Client: The target is a GP-PDE domain-containing protein from Candidatus Lokiarchaeota archaeon, possibly just one domain of it: MKKISLYIGHRGTLVDYDENTLEAFDIAINSGANCIEIDVRRTKDKELLVFHDKTLARTIKGRGKLRNLTYGDVKNLKTKLRNQKIPLLEESMDFITNRTQLLVHLKDERIYKEVLNLIAKKGVLRNCTISGSDFNKLNRYKKTFRPIKTCFNITKGRGLDLNKFVEKGLRKNLKNIPDMINLRSDLISNQFIKACQINDIKSLAWSFLGYKKPLQIIKCLVDNQIDGILFDDYHNLEIIRKN

The starting binder is a nanobody, numbered sequentially along its chain: QVQLQESGGGLVQAGGSLRLSCAASERKFRFYLRGWFRQGPGKEREFAAAINYFGDHIYYADSVKGRFTISRDNDKNTVYLQMNSLKPDDTAVYYCAAAKNGPRGGVPKPEEYDYWGQGTQVTVSS

Co-folded model of the target and the binder:
Amino acid sequence: MKKISLYIGHRGTLVDYDENTLEAFDIAINSGANCIEIDVRRTKDKELLVFHDKTLARTIKGRGKLRNLTYGDVKNLKTKLRNQKIPLLEESMDFITNRTQLLVHLKDERIYKEVLNLIAKKGVLRNCTISGSDFNKLNRYKKTFRPIKTCFNITKGRGLDLNKFVEKGLRKNLKNIPDMINLRSDLISNQFIKACQINDIKSLAWSFLGYKKPLQIIKCLVDNQIDGILFDDYHNLEIIRKN
Amino acid sequence: QVQLQESGGGLVQAGGSLRLSCAASERKFRFYLRGWFRQGPGKEREFAAAINYFGDHIYYADSVKGRFTISRDNDKNTVYLQMNSLKPDDTAVYYCAAAKNGPRGGVPKPEEYDYWGQGTQVTVSS
């Protein structure tokens, strides 16, 4: 089996543990992850938390939209599966970047500078990649916060169309191309992987829990030279890394 | 310069108990997998015990299981090895170690650990 360069724990892991918790990061790293992906949102009072949804109800013993709640409202709430707290971004950065690489998914267009300033303050720009769905904004912030790496989430992204990218690539003279492009696994083609290779961009794949046999899909992508996988299940990460 | 520092070694009679400590000065070690290895006279260094950041994943070598207990205090950045029912075969230099990543399945191996202490002698007399 061919090797990939990025073994990414998706929100740490999505199985057996609560996503986006220190426990989920720990088990993914101990299973061989060389990068952890986290989601970042902001509370009403501007605290940066590691959290995926706009609302609490899916993963937290609690209700409401995170943007309408203060940190004081949420700091004592617990996750549904393992009774863990919602982590602060800063404590998650300390936990992860002392051990491996960090991929920060910016869920809100208004937090890019705030998050990047924190990464710079912590001295971990070289350890971090930021990802988002706004191609032009990512390129602008890469220029400002060198040497931060960038990942464009092209599945629902703006500013770079998937079909145009696959057919036409990027202009050769663009200096601020993304370092990575992340695409939902069911949309990946060999042409997409080759377009990434031609443009010196790492190809990443996400979303595997919906398959009957996620591991077989992952193995197929690896054989077709995908550069990285966002693993939903740390067991599959361990199996693929072992190869 | 920055070290993992073992303490608590010494001479003890068979059937006795001893508690080893491993203090780390750098804050990064509080996040790492921490463990103990030992090397008896004329033997290769062998795994004894390891514990993750949360203390919910603990590993023991079969030779010490049930007699040794590993624990950690993350606020003090210190790991402990409580050794009970000691046997002459437990005589060894005990090393604490730390790893950024956990073991990749099976028994933890020395090459998976990035940092090592200087060791402390434990001697079990009959």

What is the site like?

Consultant: It is mostly helical, taking in target residues between L22 and S31, D94 and R99, and Y234 and E238, plus Y17 and R82 on loops. Every structure and effect on binding here is a computer prediction, with nothing measured. Each trial is compared with the parent, the best design so far.

Client: Binder F31 in CDR1 has no contacts to go on, since the starting design has no reliable placement. Would F31Y hurt how it sticks?

Consultant: No, it should help, actually, and this becomes the parent. The binder now docks, with Y31 against target D94, F95, N98 and R99 and its backbone hydrogen-bonded to R99. A ring with a polar tip plausibly suits that mixed surface.

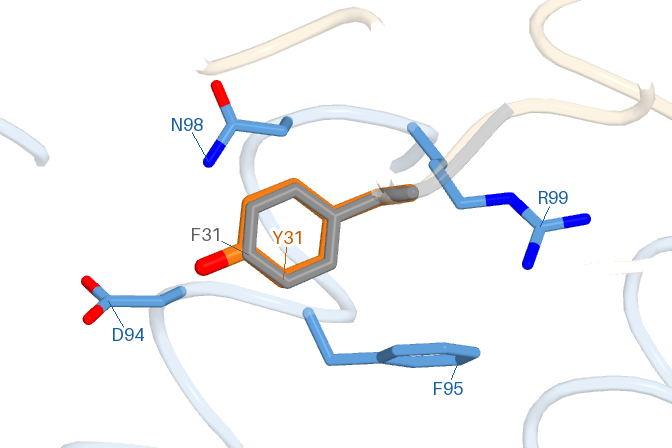
F31Y, with the old side chain gray, the new one orange, and target D94, F95, N98 and R99 blue. Each close-up shows one of several predicted models, with close polar atoms joined by dashes; only those that persist from model to model count as bonds in the text.

Client: Y31 holds that patch, and binder N101 in CDR3 rests on target I29. Is Y31G/N101F harmful or helpful?

Consultant: Very harmful, the prediction says, with no dependable pose left. Glycine gives up the ring's packing and phenylalanine may crowd I29, but either swap could be responsible.

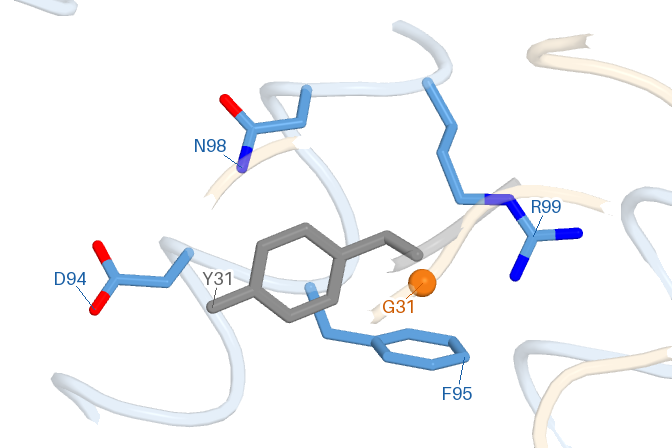
Y31G beside target D94, F95, N98 and R99.

Client: Binder Y53 in CDR2 shares target F95 with Y31. With Y31R/Y53M, is binding tightened or loosened?

Consultant: Greatly loosened, by the look of the model, which cannot settle on a placement. Removing both rings from F95 may be the cause, or putting a positive charge near target R99.

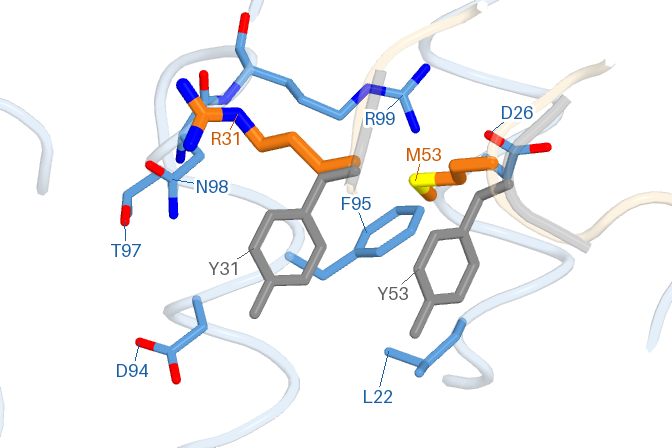
Y31R/Y53M overlaid on the parent's pose, near target D26, D94, F95, N98 and R99.

Client: Binder Y32 hydrogen-bonds to the backbone of target N98 and lies against R99, while P103 in CDR3 grazes N30. How does Y32E/P103D alter the interaction?

Consultant: The predicted interaction is sharply diminished, and the docking becomes uncertain. The pair trades a packing ring and a loop-stiffening proline for two acids, and their effects can't be separated.

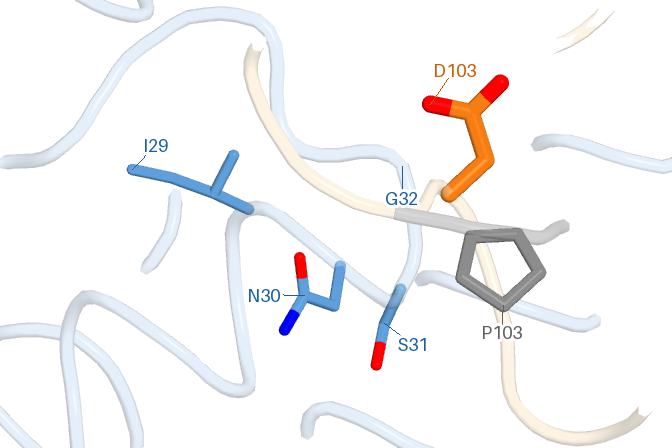
P103D overlaid on the parent's pose, near target I29, N30, S31 and G32.

Client: Y31 still covers target D94, F95, N98 and R99, and binder L33 in CDR1 has no lasting target contact. What's Y31M/L33G likely to do to binding?

Consultant: Likely enhance it, so both swaps enter the parent. M31 keeps D94, F95 and the backbone bond to R99 but packs less widely, and G33 makes no steady contact. Binder R104 also loses its closeness to the like-charged target R241. That may help, though this trial cannot say which swap is responsible.

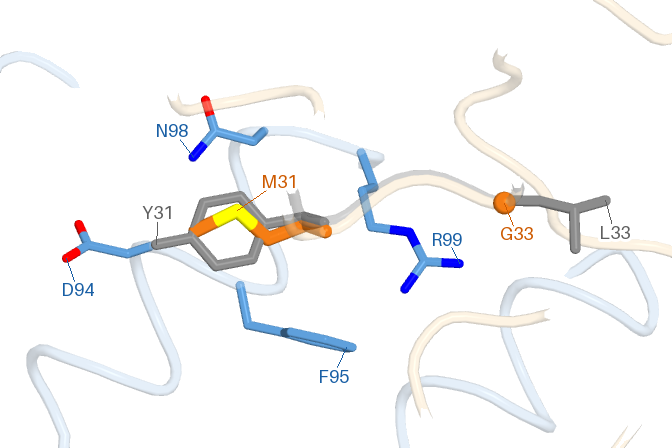
Y31M/L33G, shown with target D94, F95, N98 and R99.

Client: Binder R104 in CDR3 leans on target N30. Would R104Q hurt binding?

Consultant: Yes, it's predicted to hurt. Glutamine keeps N30 and even adds a hydrogen bond to target E238. Perhaps a positive charge serves better near that acid, but the contacts alone don't explain the loss.

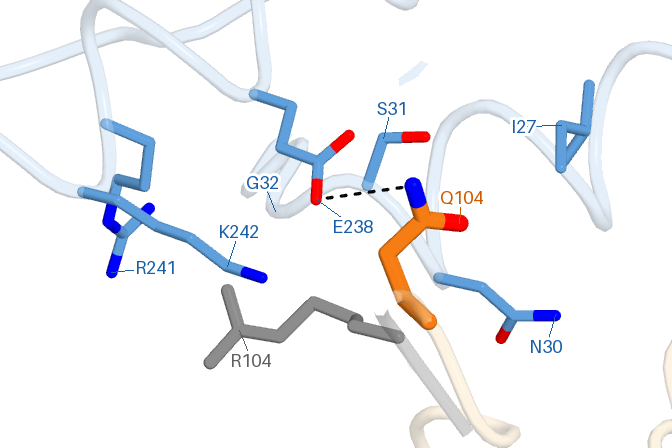
R104Q among target I27, N30, S31, E238 and R241.

Client: Next door, binder G105 just brushes target E238. Is G105L harmful or helpful?

Consultant: Neither; it's predicted to be roughly neutral, and the parent keeps glycine. Leucine settles against target Y234 and E238, so there seems to be room, but extra contact brings no evident gain.

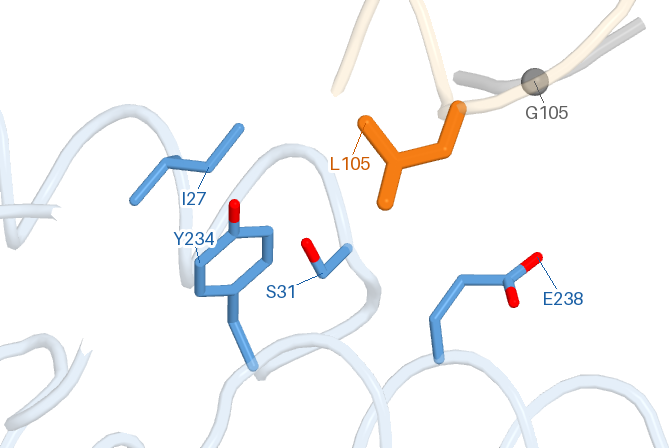
G105L beside target Y234 and E238.

Client: In this parent, binder N101 lightly touches target I29, N30 and R99. With N101G, is binding tightened or loosened?

Consultant: Loosened, going by the prediction. Glycine still skims I29 and R99, but neighbouring G102 loses its backbone hydrogen bond to target N30. Binder R104 comes near target R241 again, and a new hydrogen bond from binder D56 to target Y17 doesn't compensate. I suspect N101 helps hold CDR3 in shape.

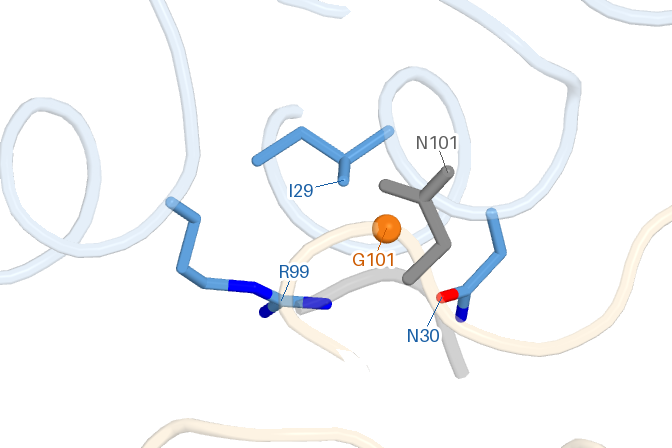
N101G with target I29, N30 and R99.

Client: Take G102 itself, with that backbone bond to target N30. How does G102Y alter the interaction?

Consultant: It is greatly diminished in the prediction, with no convincing pose. The loop probably needs glycine's small size or backbone freedom to approach N30 so closely.

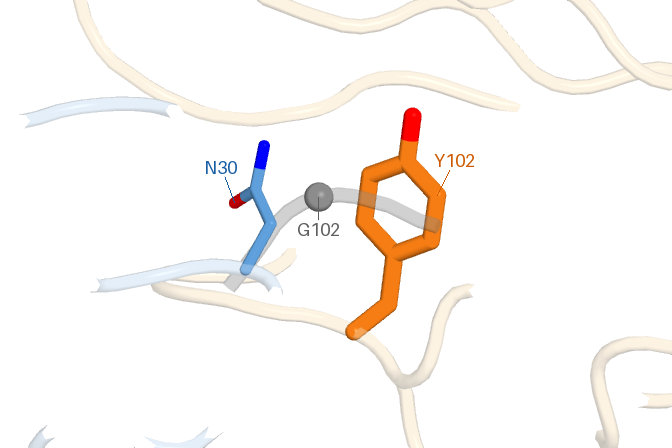
G102Y overlaid on the parent's pose, next to target N30.

Client: Binder Y32 packs against target N98 and R99 and hydrogen-bonds to the N98 backbone. What's Y32F likely to do to binding?

Consultant: Likely nothing, so tyrosine stays. Phenylalanine loses the hydrogen bond but keeps both packing contacts, which suggests the hydroxyl is dispensable here.

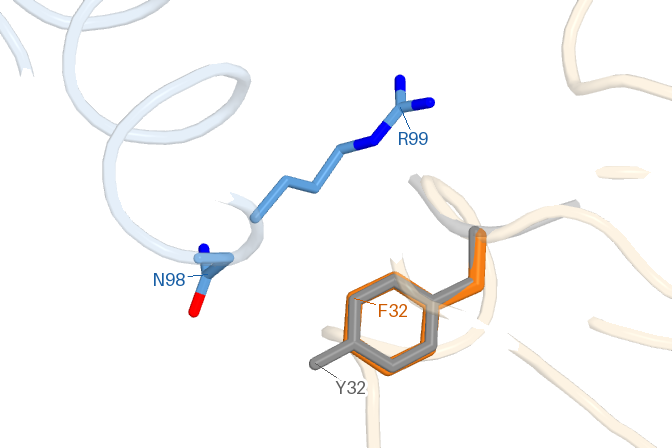
Y32F against target N98 and R99.

Client: Binder Y53 sits against target F95. Would Y53N hurt binding?

Consultant: Yes, it's predicted to hurt badly, leaving no trustworthy placement. A short, polar amide is presumably a poor partner for that hydrophobic ring.

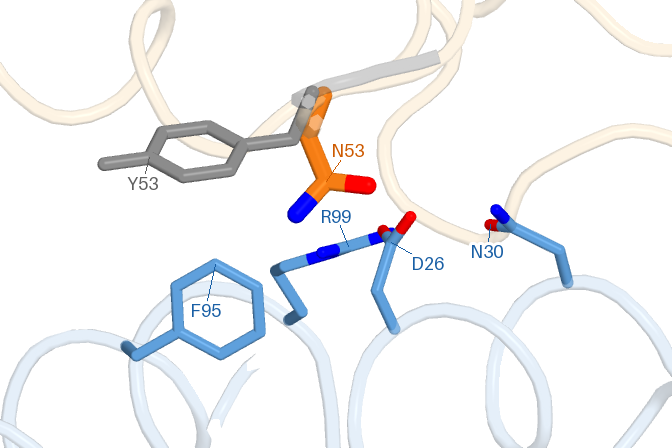
Y53N overlaid on the parent's pose, near target D26, N30, F95 and R99.

Client: Binder D56 in CDR2 forms a salt bridge with target R82, but also lies near the acids E23 and D26. Is D56Y harmful or helpful?

Consultant: Very harmful, according to the model, and the binder no longer docks reliably. Any relief from repulsion seems outweighed by losing the salt bridge, or by the ring's bulk.

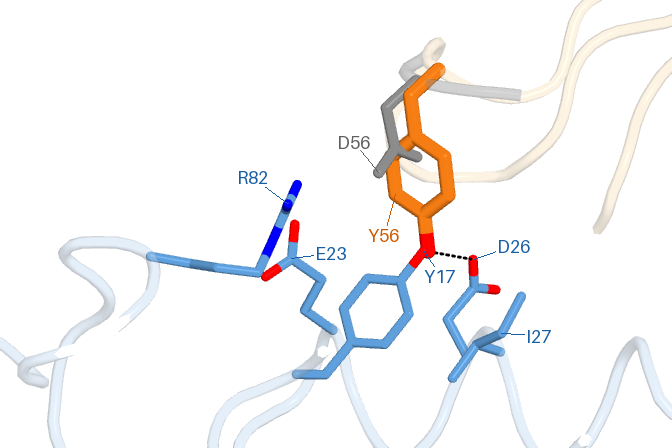
D56Y among target Y17, E23, D26, I27 and R82.

Client: Back to binder Y53, on target F95. With Y53R, is binding tightened or loosened?

Consultant: Much loosened, by the look of the prediction, again without a settled pose. Arginine offers length, but its charge probably suits neither F95 nor nearby target R99.

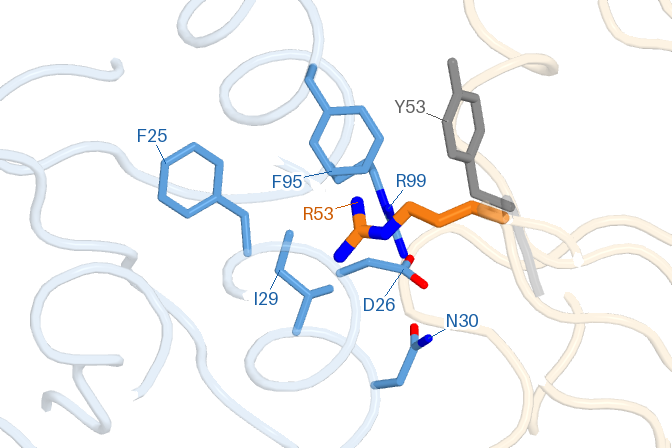
Y53R overlaid on the parent's pose, near target F25, D26, I29, F95 and R99.

Client: Binder M31 touches target D94 and F95, with a backbone bond to R99. How does M31Y alter the interaction?

Consultant: The predicted interaction is greatly enhanced, and this is the new parent. Tyrosine keeps those contacts and regains packing on N98 and R99, although binder H57 comes off target I27. The broad ring probably covers the patch better. This design differs from the earlier Y31 parent only by L33G, so the previous gain appears to belong to that glycine.

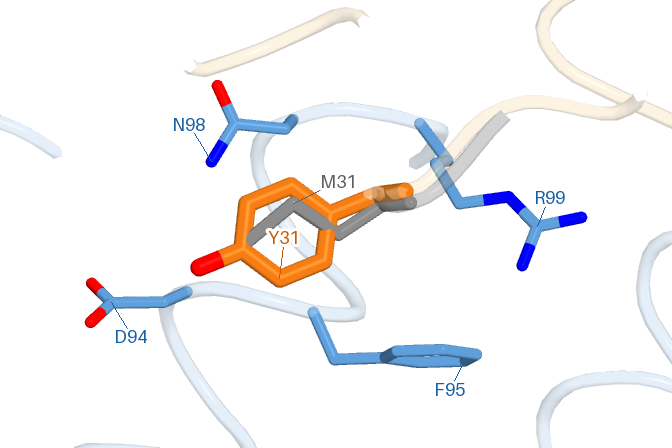
M31Y against target D94, F95, N98 and R99.

Client: Neither binder G33 nor I58 in CDR2 touches the target consistently. What's G33L/I58T likely to do to binding?

Consultant: Likely diminish it a great deal. L33 only grazes target N30, and T58 makes no steady contact. Binder D56 moves away from target D26, while R104 is again close to target R241. That fits leucine disturbing how the loops sit, though I58T may contribute.

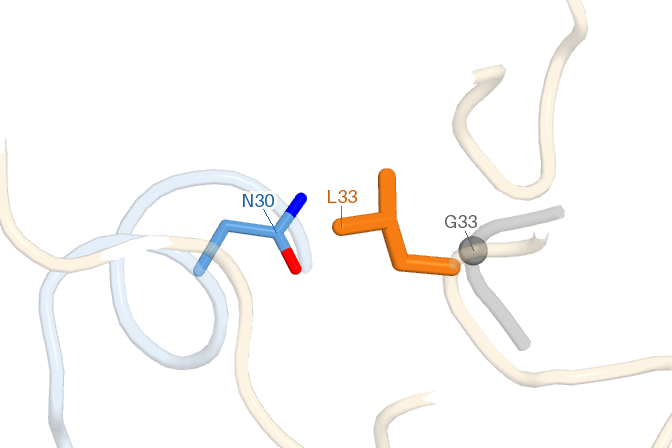
G33L near target N30.

Client: In this parent, binder R104 packs against target I27, N30 and E238, hydrogen-bonds to S31 and forms a salt bridge with E238. Would R104Y hurt binding?

Consultant: Yes, it's expected to hurt. Tyrosine lies against target I27, N30, S31, Y234 and E238, but makes neither the hydrogen bond nor the salt bridge. Together with the glutamine result, that points to a preference for positive charge.

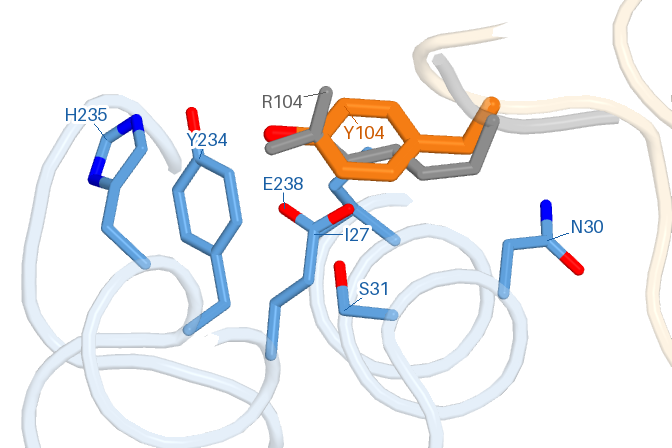
R104Y among target I27, N30, S31, Y234, H235 and E238.

Client: Binder Y31 spans target D94, F95, N98 and R99, and Y53 also meets F95. Is Y31F/Y53V harmful or helpful?

Consultant: Harmful, as modelled, though the binder still docks. V53 keeps F95, and F31 keeps D94, F95 and N98 but loses both contacts with R99. Binder N52 loses its hydrogen bond to target D26, and D56 leaves both D26 and its salt bridge with R82. CDR2 seems to shift, but neither swap can be singled out.

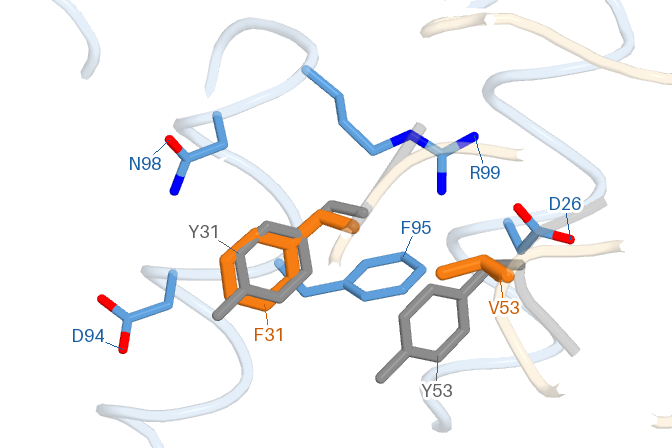
Y31F/Y53V with target D26, D94, F95, N98 and R99.

Client: Which design comes out best overall?

Consultant: The one carrying F31Y/L33G, which has a confidently modelled interface and is predicted to bind far better than the start: QVQLQESGGGLVQAGGSLRLSCAASERKFRYYGRGWFRQGPGKEREFAAAINYFGDHIYYADSVKGRFTISRDNDKNTVYLQMNSLKPDDTAVYYCAAAKNGPRGGVPKPEEYDYWGQGTQVTVSS

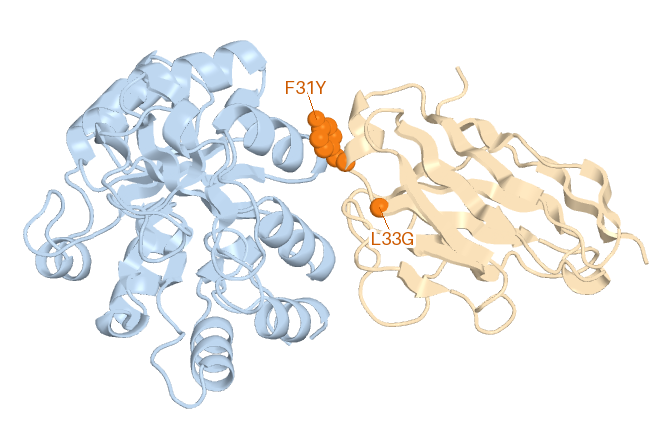
The whole final complex, with the target pale blue, the binder pale orange and the side chains that differ from the start as orange spheres.

Client: So what does this target want from a binder?

Consultant: The predictions favor aromatic side chains around target F95, N98 and R99: tyrosine at binder positions 31 and 53, and tyrosine or phenylalanine at 32. They also favor glycine at 33, which seems to act indirectly.

In CDR2, they favor keeping D56 for its salt bridge to target R82. Binder N52 bonds to target D26, H57 bonds to Y17, and F54 covers L22, E23 and D26, although those three are untested by swaps. In CDR3, they favor N101 against target I29, glycine at 102 for the backbone bond to N30, and arginine at 104 to reach S31 and E238.

They weigh against asparagine or arginine at binder 53, bulk at 33 or 102, and tyrosine or glutamine in place of the charge at 104. Tyrosine fares badly at 56 too, and extra packing at 105 brings no predicted benefit.